# Computed replacements in a nanobody against a DUF6883 domain

The target is a DUF6883 domain-containing protein from Cytophagales; the sequence shown may be one domain of it. The binder is a nanobody. Residues are numbered sequentially along each chain as shown, not by an antibody scheme.

Target sequence: MTDGEQLSNCEKAHIADVKLYRYLLNHEHPEGKSKARFYERIGYTPDQAEQLRSDLIRLACSGSVRGVQANAQGRKYAVVGPINAPNGRTYHLLSVWAVEPPNDEPRLVTAYPS

Starting binder sequence: EVQLVESGGGLVQPGGSLRLSCAASGFTFDNVRYSWVRQAPGKGLEWVSYILPIFNIINYADSVKGRFTISRDNSKNTLYLQMNSLRAEDTASYYCARQDIENDGEEVWGQGTLVTVSS

Computed backbone of the complex, before any changes:
Amino acid sequence: MTDGEQLSNCEKAHIADVKLYRYLLNHEHPEGKSKARFYERIGYTPDQAEQLRSDLIRLACSGSVRGVQANAQGRKYAVVGPINAPNGRTYHLLSVWAVEPPNDEPRLVTAYPS
Amino acid sequence: EVQLVESGGGLVQPGGSLRLSCAASGFTFDNVRYSWVRQAPGKGLEWVSYILPIFNIINYADSVKGRFTISRDNSKNTLYLQMNSLRAEDTASYYCARQDIENDGEEVWGQGTLVTVSS
Repeated sequence: MTDGEQLSNCEKAHIADVKLYRYLLNHEHPEGKSKARFYERIGYTPDQAEQLRSDLIRLACSGSVRGVQANAQGRKYAVVGPINAPNGRTYHLLSVWAVEPPNDEPRLVTAYPS
Repeated sequence: EVQLVESGGGLVQPGGSLRLSCAASGFTFDNVRYSWVRQAPGKGLEWVSYILPIFNIINYADSVKGRFTISRDNSKNTLYLQMNSLRAEDTASYYCARQDIENDGEEVWGQGTLVTVSS
């Protein structure tokens, strides 16, 4: 892999509502609530969900590809970079994006604090 | 169901070493992130290290880089954290976590193991 490489087709990156509202920001999700607590602590309350969407989509283009995995269904990309959170601080995230033909648009799979 | 059990914590002097283990049980695929996360007394959670096997990525927090090494033994389904050159500020409960990359990031956490670095 090449350090600093930009995610291909990143300008078409998107995040499903289910991923954003039911997983990343869902404080009642039994398996995901530690991520929701992290995002809320840095300023992404439920009222700020669309800001989180925008910041993660921006990360798809501004971040660097750190890993690629290919299989019969397509490719997954690990993209690492900073976000400027609503609490005024900068955090590094590792985000995972899937490109699954015939759809060439990256879809957010998950995003972790790095 | 996947369960994680940590072990290897204890009392150690500054400059010493410990190896933490995290035994995983249940059926697993390599589409997961394995992490060590710690919580010092009265503080929030701080990630320490993680491994993403499908991408061949290993990463460390700046505070532990060069001193700690994460590894995994696939034959034993066990994650390790080798901690060298320990300092008082490394005192914390250490948790391992497993996060499914594909299924909405399902998270499994262990109960934690206490590491105390003290003279």

Every structure and every verdict on binding here comes from computation, not from an experiment.

The site on the target combines helical residues, among them Lys19, Tyr23, Ser34, Lys35 and Arg41, with strand residues such as Val68, Gln69, Lys76, Ala78, Leu94, Val96, Arg107 and Tyr112. Lys33 and Ser114 lie in loops. The surface is rich in positive charge but also offers greasy and aromatic patches. Two target acids, Glu31 and Glu100, interrupt the basic character.

The starting design is the first incumbent. Its modelled position on the target is too uncertain for its contacts to be read.

## Methionine in place of Phe55

Binder residue Phe55 sits in CDR2. The replacement exchanges an aromatic ring for a flexible, sulfur-containing chain. What Phe55 touches in this incumbent cannot be said reliably.

The variant is predicted to impair binding, so the starting design stays the incumbent. Met55 has no dependable placement either, and the contacts cannot explain the result.

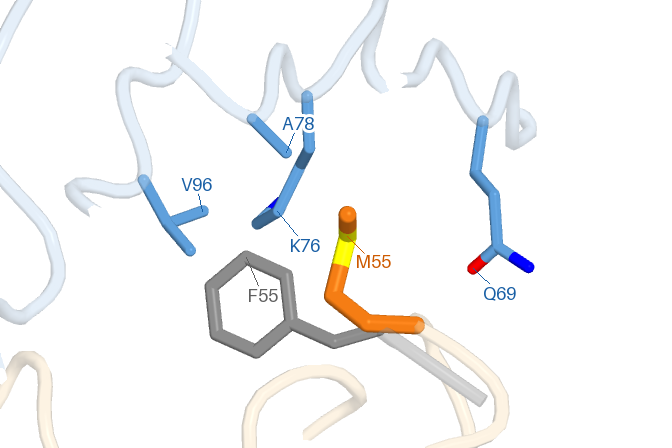
Methionine in place of binder Phe55, with the old binder laid onto the new pose: old side chain gray, new one orange, target residues Gln69, Lys76, Ala78 and Val96 blue. Throughout, dashed lines are the polar contacts of just the one model drawn; some don't hold up in repeat predictions, and the text doesn't count them.

## Methionine in place of Arg33, aspartate in place of Asn103

Arg33 is in CDR1 and Asn103 in CDR3. One replacement removes a positive charge and the other adds a negative one. Neither old residue has contacts that can be read with confidence.

Together they are predicted to improve binding by a large margin, and the variant becomes the incumbent. Met33 now rests against target Tyr112, while Asp103 makes no lasting contact with the target. Losing a positive charge and gaining a negative one plausibly suits a basic surface, but the pair was tried only together, so the gain cannot be divided.

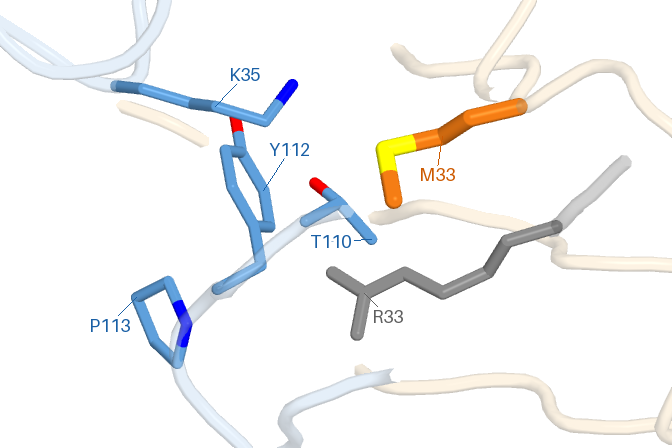
Methionine in place of binder Arg33, shown with target residues Lys35, Thr110, Tyr112 and Pro113.

## Tryptophan in place of Phe55

With a readable pose, Phe55 proves to lie against target Gly67, Val68, Gln69, Lys76, Tyr77, Ala78 and Val96. Tryptophan keeps the aromatic character but is larger.

This replacement is predicted to be harmful, and the incumbent stands. Trp55 keeps most of those neighbors but loses Tyr77. Binder Leu52 gains contact with target Leu94, whereas Trp47 loses Tyr112, Asn59 loses Ser114 and Glu107 loses its hydrogen bond to Ser34. The likely reason is size: the bulkier ring seems to be accommodated only at the expense of contacts elsewhere.

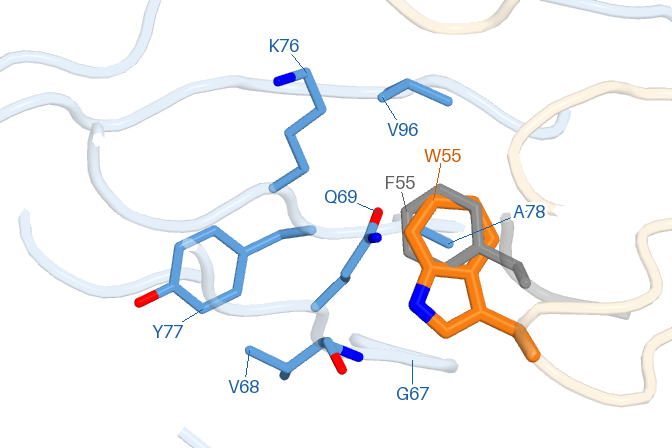
Tryptophan in place of binder Phe55, with target residues Gly67, Val68, Gln69, Lys76, Tyr77, Ala78 and Val96.

## Glutamate in place of Gln99

Gln99, in CDR3, hydrogen-bonds to target Tyr23 and Lys35 and also lies against Tyr23. Glutamate is nearly the same size but negatively charged.

The model expects better binding, and the variant becomes the incumbent. Glu99 keeps both interactions with Tyr23 and forms a salt bridge with Lys35. Binder Glu107 loses a hydrogen bond to Ser34. The added charge opposite a lysine is the probable source of the gain.

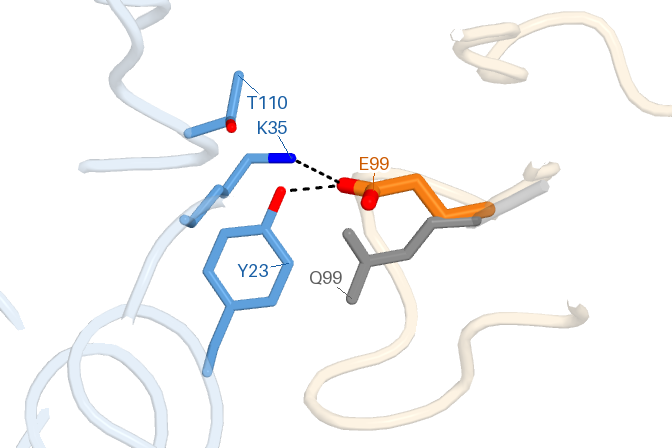
Glutamate in place of binder Gln99, with target residues Tyr23, Lys35 and Thr110.

## Aspartate in place of Glu99

Glu99 holds Tyr23 by contact and hydrogen bond, and Lys35 by a salt bridge. Aspartate carries the same charge on a shorter side chain.

The replacement is predicted to be helpful again, and this variant takes over as the incumbent. Asp99 repeats all the interactions of Glu99. Elsewhere, Glu107 gains hydrogen bonds to both the backbone and side chain of target Ser34, while binder Val37 loses contact with Ser34. The shorter acid may let the neighboring parts of the interface settle better, though the contacts at position 99 itself do not show why.

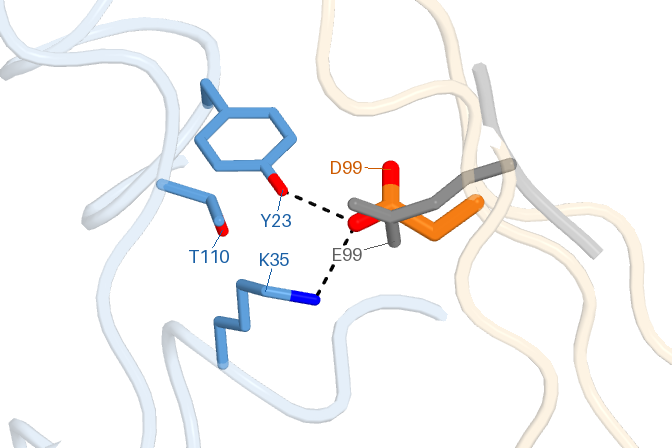
Aspartate in place of binder Glu99, with target residues Tyr23, Lys35 and Thr110.

## Phenylalanine in place of Glu102

Glu102, in CDR3, lies along target Lys76 and forms salt bridges with Lys76 and Arg107. It also sits near Glu100, a like charge. Phenylalanine would remove that repulsion along with the attraction.

Binding is predicted to be severely impaired, and the incumbent is kept. Phe102 still touches Lys76, but both salt bridges are gone. Ile101 loses its backbone hydrogen bond to Lys19, and Glu107 loses the one to the backbone of Ser34. An uncharged ring probably cannot repay the loss of an acid between two basic residues.

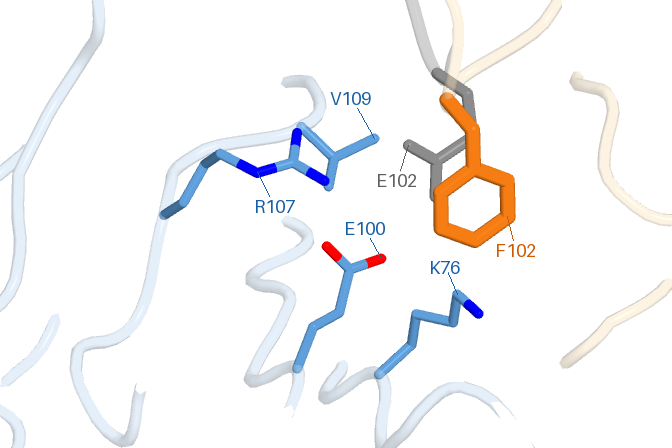
Phenylalanine in place of binder Glu102, with target residues Lys76, Glu100, Arg107 and Val109.

## Glutamate in place of Asp99, histidine in place of Asp100

Asp99 binds Tyr23 and Lys35 as described. Its neighbor Asp100 has no lasting contact with the target.

The pair is predicted to impair binding, so the incumbent does not change. Glu99 retains the Tyr23 and Lys35 interactions, and His100 touches nothing steadily. Ile101 loses Thr110, and Glu107 loses its bond to the backbone of Ser34. Glutamate at 99 already ranked below aspartate on its own, which may account for the loss; the share due to histidine is unknown.

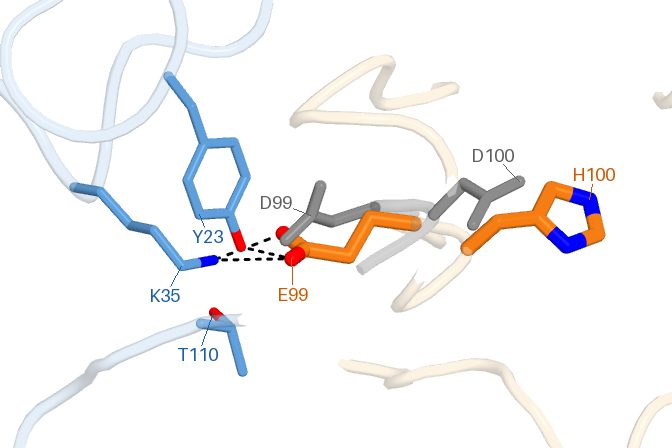
Glutamate in place of binder Asp99 and histidine in place of Asp100, with target residues Tyr23, Lys35 and Thr110.

## Aspartate in place of Gly105

Gly105, in CDR3, reaches target Lys33 through a backbone hydrogen bond. Aspartate adds a negative side chain.

This variant is predicted to be harmless, with no real change in binding, and the incumbent is retained. Asp105 has only a marginal contact with Lys33, while Asp104 gains contact with Tyr23. These small exchanges may offset each other.

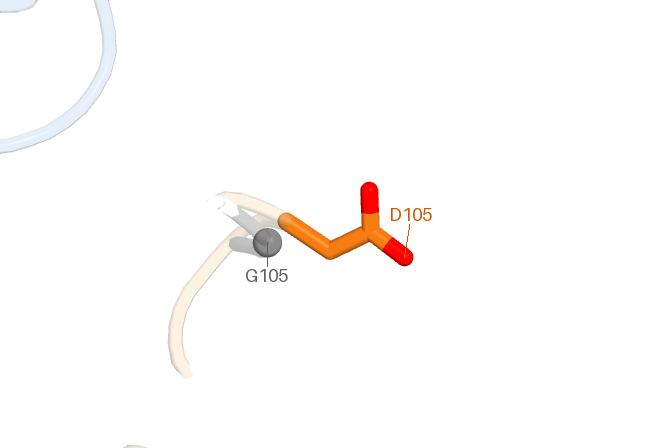
Aspartate in place of binder Gly105, with no target residue close enough to be drawn.

## Glutamate in place of Asp99, aspartate in place of Gly105

Here the longer acid at 99, facing Tyr23 and Lys35, is combined with the acid at 105, where glycine's backbone bonds to Lys33.

The combination is predicted to be harmful, and the incumbent holds. Glu99 keeps its partners, and Asp105 now forms a salt bridge with target Arg22. Even so, the new salt bridge does not bring a net gain. Since aspartate at 105 alone is neutral, glutamate at 99 is the likelier cause, although the two may interact.

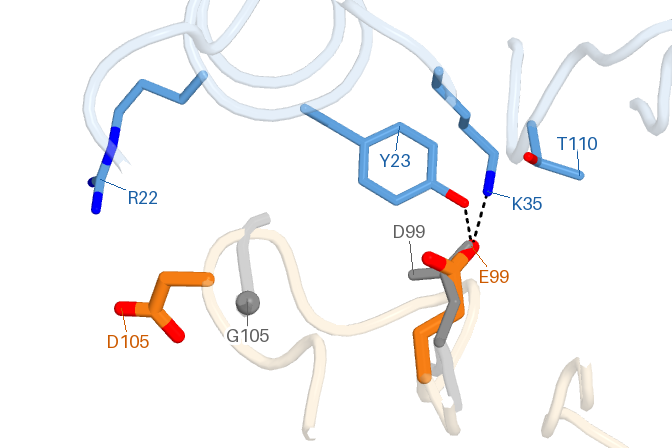
Glutamate in place of binder Asp99 and aspartate in place of Gly105, with target residues Arg22, Tyr23, Lys35 and Thr110.

## Valine in place of Ile101

Ile101, in CDR3, lies against target Val109 and Thr110, and its backbone hydrogen-bonds to Lys19. Valine is slightly smaller and equally greasy.

Predicted binding is essentially unchanged, and the incumbent remains. Val101 preserves all three interactions, though Glu107 loses its bond to the backbone of Ser34. The similar shape and polarity of the two side chains fit this neutral result.

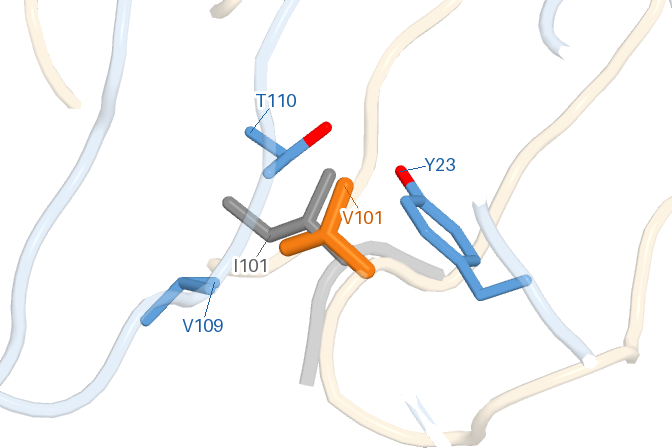
Valine in place of binder Ile101, with target residues Tyr23, Val109 and Thr110.

## Leucine in place of Asp100

Asp100 makes no lasting target contact. Leucine replaces its charge with a greasy side chain.

The variant is predicted to impair binding, and the incumbent stays. Leu100 finds no steady partner either. Tyr50 loses Leu94, and Gly105 loses its backbone bond to Lys33. Nothing at position 100 directly explains the result.

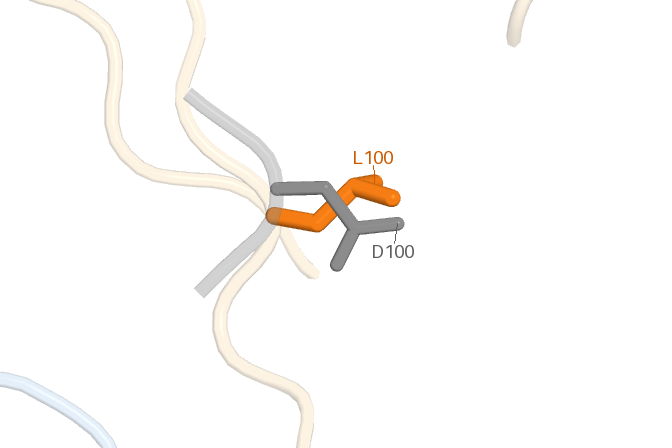
Leucine in place of binder Asp100, with no target residue close enough to be drawn.

## Histidine in place of Ile54, glutamate in place of Asn59

Both positions are in CDR2. Ile54 lies against target Gln69 and bonds to it through its backbone; Asn59 touches Ser114.

Together the replacements are predicted to be harmful, leaving the incumbent in place. His54 still touches Gln69 but loses the backbone bond. Glu59 keeps Ser114 and adds a salt bridge with Arg66, which Ile57 now also touches. The new salt bridge evidently does not compensate overall, but which replacement does the damage is unresolved.

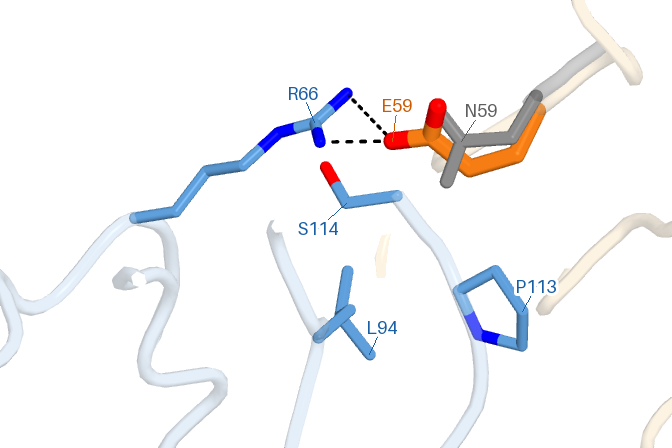
Glutamate in place of binder Asn59, with target residues Arg66, Leu94, Pro113 and Ser114.

## Asparagine in place of Tyr50

Tyr50, in CDR2, lies against target Leu94, Tyr112 and Pro113, and its side chain hydrogen-bonds to the backbone of Pro113. Asparagine is polar but much smaller.

The predicted loss is large, and the incumbent survives. Asn50 keeps the hydrogen bond but none of the broad contact. Glu102 also loses its salt bridge with Arg107, and the bonds from Gly105 to Lys33 and from Glu107 to the backbone of Ser34 disappear. The missing aromatic bulk is the likeliest reason.

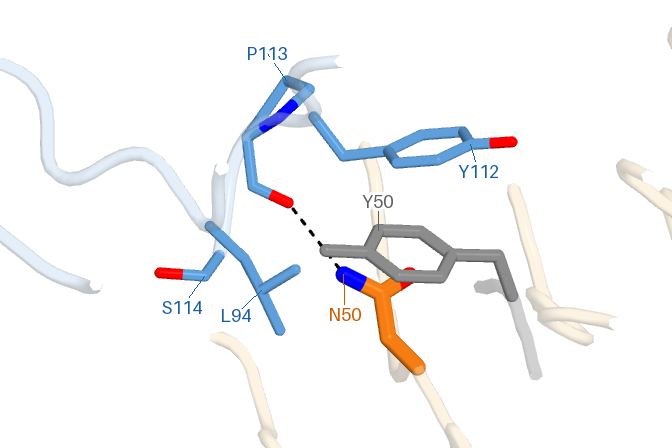
Asparagine in place of binder Tyr50, with target residues Leu94, Tyr112, Pro113 and Ser114.

## Proline in place of Leu52

Leu52, in CDR2, has only light contact with target Leu94 and Val96. Proline is smaller and more rigid.

Binding is predicted to be much worse, and the incumbent is unchanged. Pro52 lightly meets Tyr112 instead. Leu45 loses its backbone bond to Arg41, and Tyr50 loses Leu94. Because Leu52 itself touches so little, proline's rigidity may be disturbing the loop.

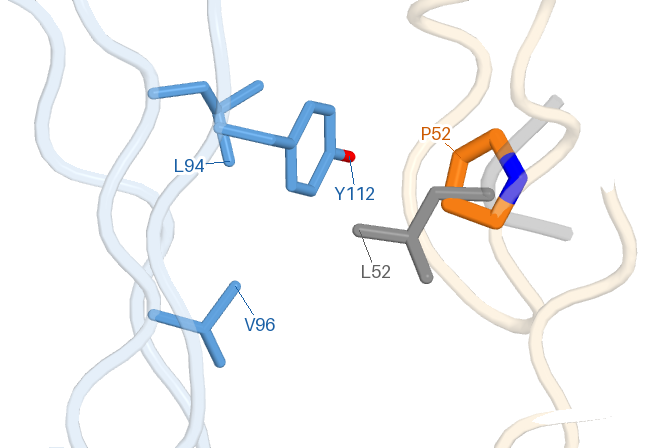
Proline in place of binder Leu52, with target residues Leu94, Val96 and Tyr112.

## Proline in place of Asp99, lysine in place of Glu106

Asp99 serves Tyr23 and Lys35; Glu106, also in CDR3, forms a salt bridge with target Lys33. Both replacements remove a negative charge, and lysine adds a positive one.

The pair is predicted to be strongly harmful, and the incumbent is kept. Pro99 only grazes Tyr23 and Tyr112, and Lys106 has no steady contact. Leu45 gains Lys33, but Ile101 loses Lys19, and Glu102 loses contact with Lys76 and its salt bridge with Arg107. Less negative charge against a basic surface is a reasonable explanation, without separating the two changes.

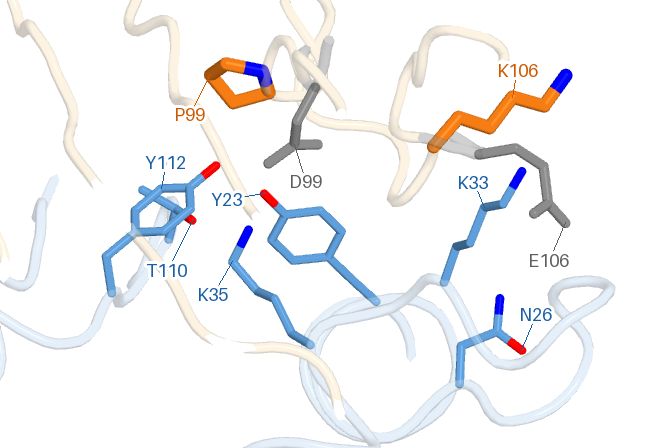
Proline in place of binder Asp99 and lysine in place of Glu106, with target residues Tyr23, Asn26, Lys33, Lys35, Thr110 and Tyr112.

## Alanine in place of Asp99, tyrosine in place of Ile101

Alanine removes the acid that binds Tyr23 and Lys35. Tyrosine puts a large ring where Ile101 meets Val109 and Thr110 and bonds through its backbone to Lys19.

A large loss of binding is predicted, so the incumbent persists. Ala99 has only faint contact with Tyr23 and Lys35, and Tyr101 with Lys19, Lys76 and Val109. Leu45 loses Arg41, Trp47 loses Tyr112 and Asn59 loses Ser114. The lost charge at 99 probably matters, but tyrosine's part cannot be isolated.

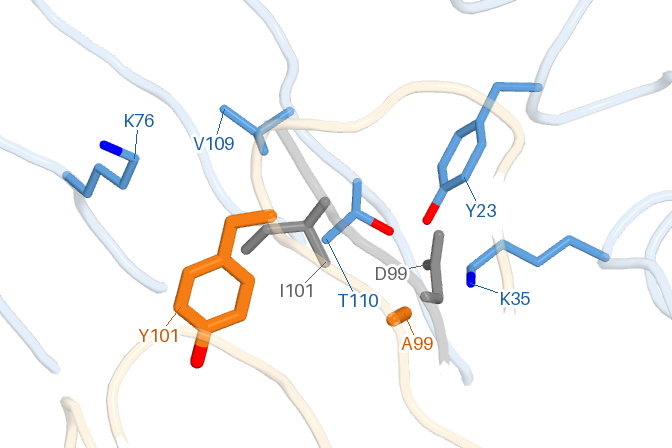
Alanine in place of binder Asp99 and tyrosine in place of Ile101, with target residues Tyr23, Lys35, Lys76, Val109 and Thr110.

## Glutamate in place of Tyr50, tyrosine in place of Gly105

Tyr50 covers Leu94, Tyr112 and Pro113 and bonds to the backbone of Pro113. Gly105 offers its backbone to Lys33.

This variant is predicted to be far worse than the incumbent, which is not replaced. Neither new residue can be placed reliably, so no new contacts can be described. Losing the aromatic ring at 50 is a plausible contributor, while the effect of tyrosine at 105 remains unknown.

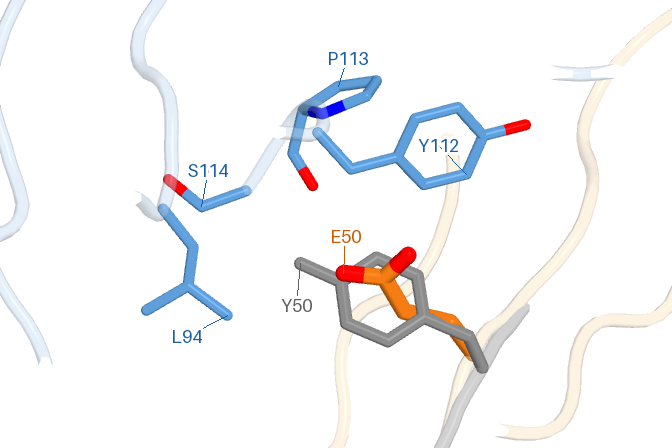
Glutamate in place of binder Tyr50, laid onto the earlier design's pose, with target residues Leu94, Tyr112, Pro113 and Ser114.

## The best design

The best design is the variant that introduced Asp99. It differs from the start by Met33, Asp99 and Asp103, and is predicted to bind far better. Its modelled interface deserves moderate confidence.

Final binder sequence: EVQLVESGGGLVQPGGSLRLSCAASGFTFDNVMYSWVRQAPGKGLEWVSYILPIFNIINYADSVKGRFTISRDNSKNTLYLQMNSLRAEDTASYYCARDDIEDDGEEVWGQGTLVTVSS

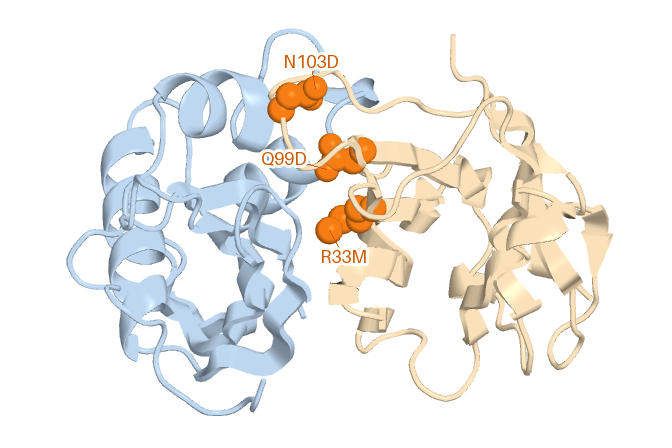
The whole final complex, with the target pale blue, the binder pale orange and the side chains that differ from the start as orange spheres.

## What this target wants from a binder

The predictions favor a short acid at position 99, facing target Tyr23 and Lys35. Aspartate ranks above glutamate, and glutamate above glutamine. Proline and alanine appear only in poor pairs. At 102 they favor glutamate, between Lys76 and Arg107, over phenylalanine. Glu106 pairs with Lys33, but its value was never tested alone.

In CDR2, aromatic side chains carry much of the interface. Phenylalanine suits position 55 better than methionine or tryptophan, and tyrosine at 50 combines broad contact with a hydrogen bond that asparagine alone cannot replace. Leucine is preferred to proline at 52, despite touching little.

Position 101 accepts isoleucine or valine, and 105 accepts glycine or aspartate. At 100, aspartate is favored over leucine for reasons the contacts do not reveal. Met33 and Asp103 are favored as a pair, with their separate merits unknown.

The predictions advise against giving up acids that face the target's lysines and arginines, shrinking Tyr50, or putting proline at 52. They also caution that an added salt bridge is no guarantee of improvement: those gained with Glu59 and Asp105 both came in variants that ranked worse.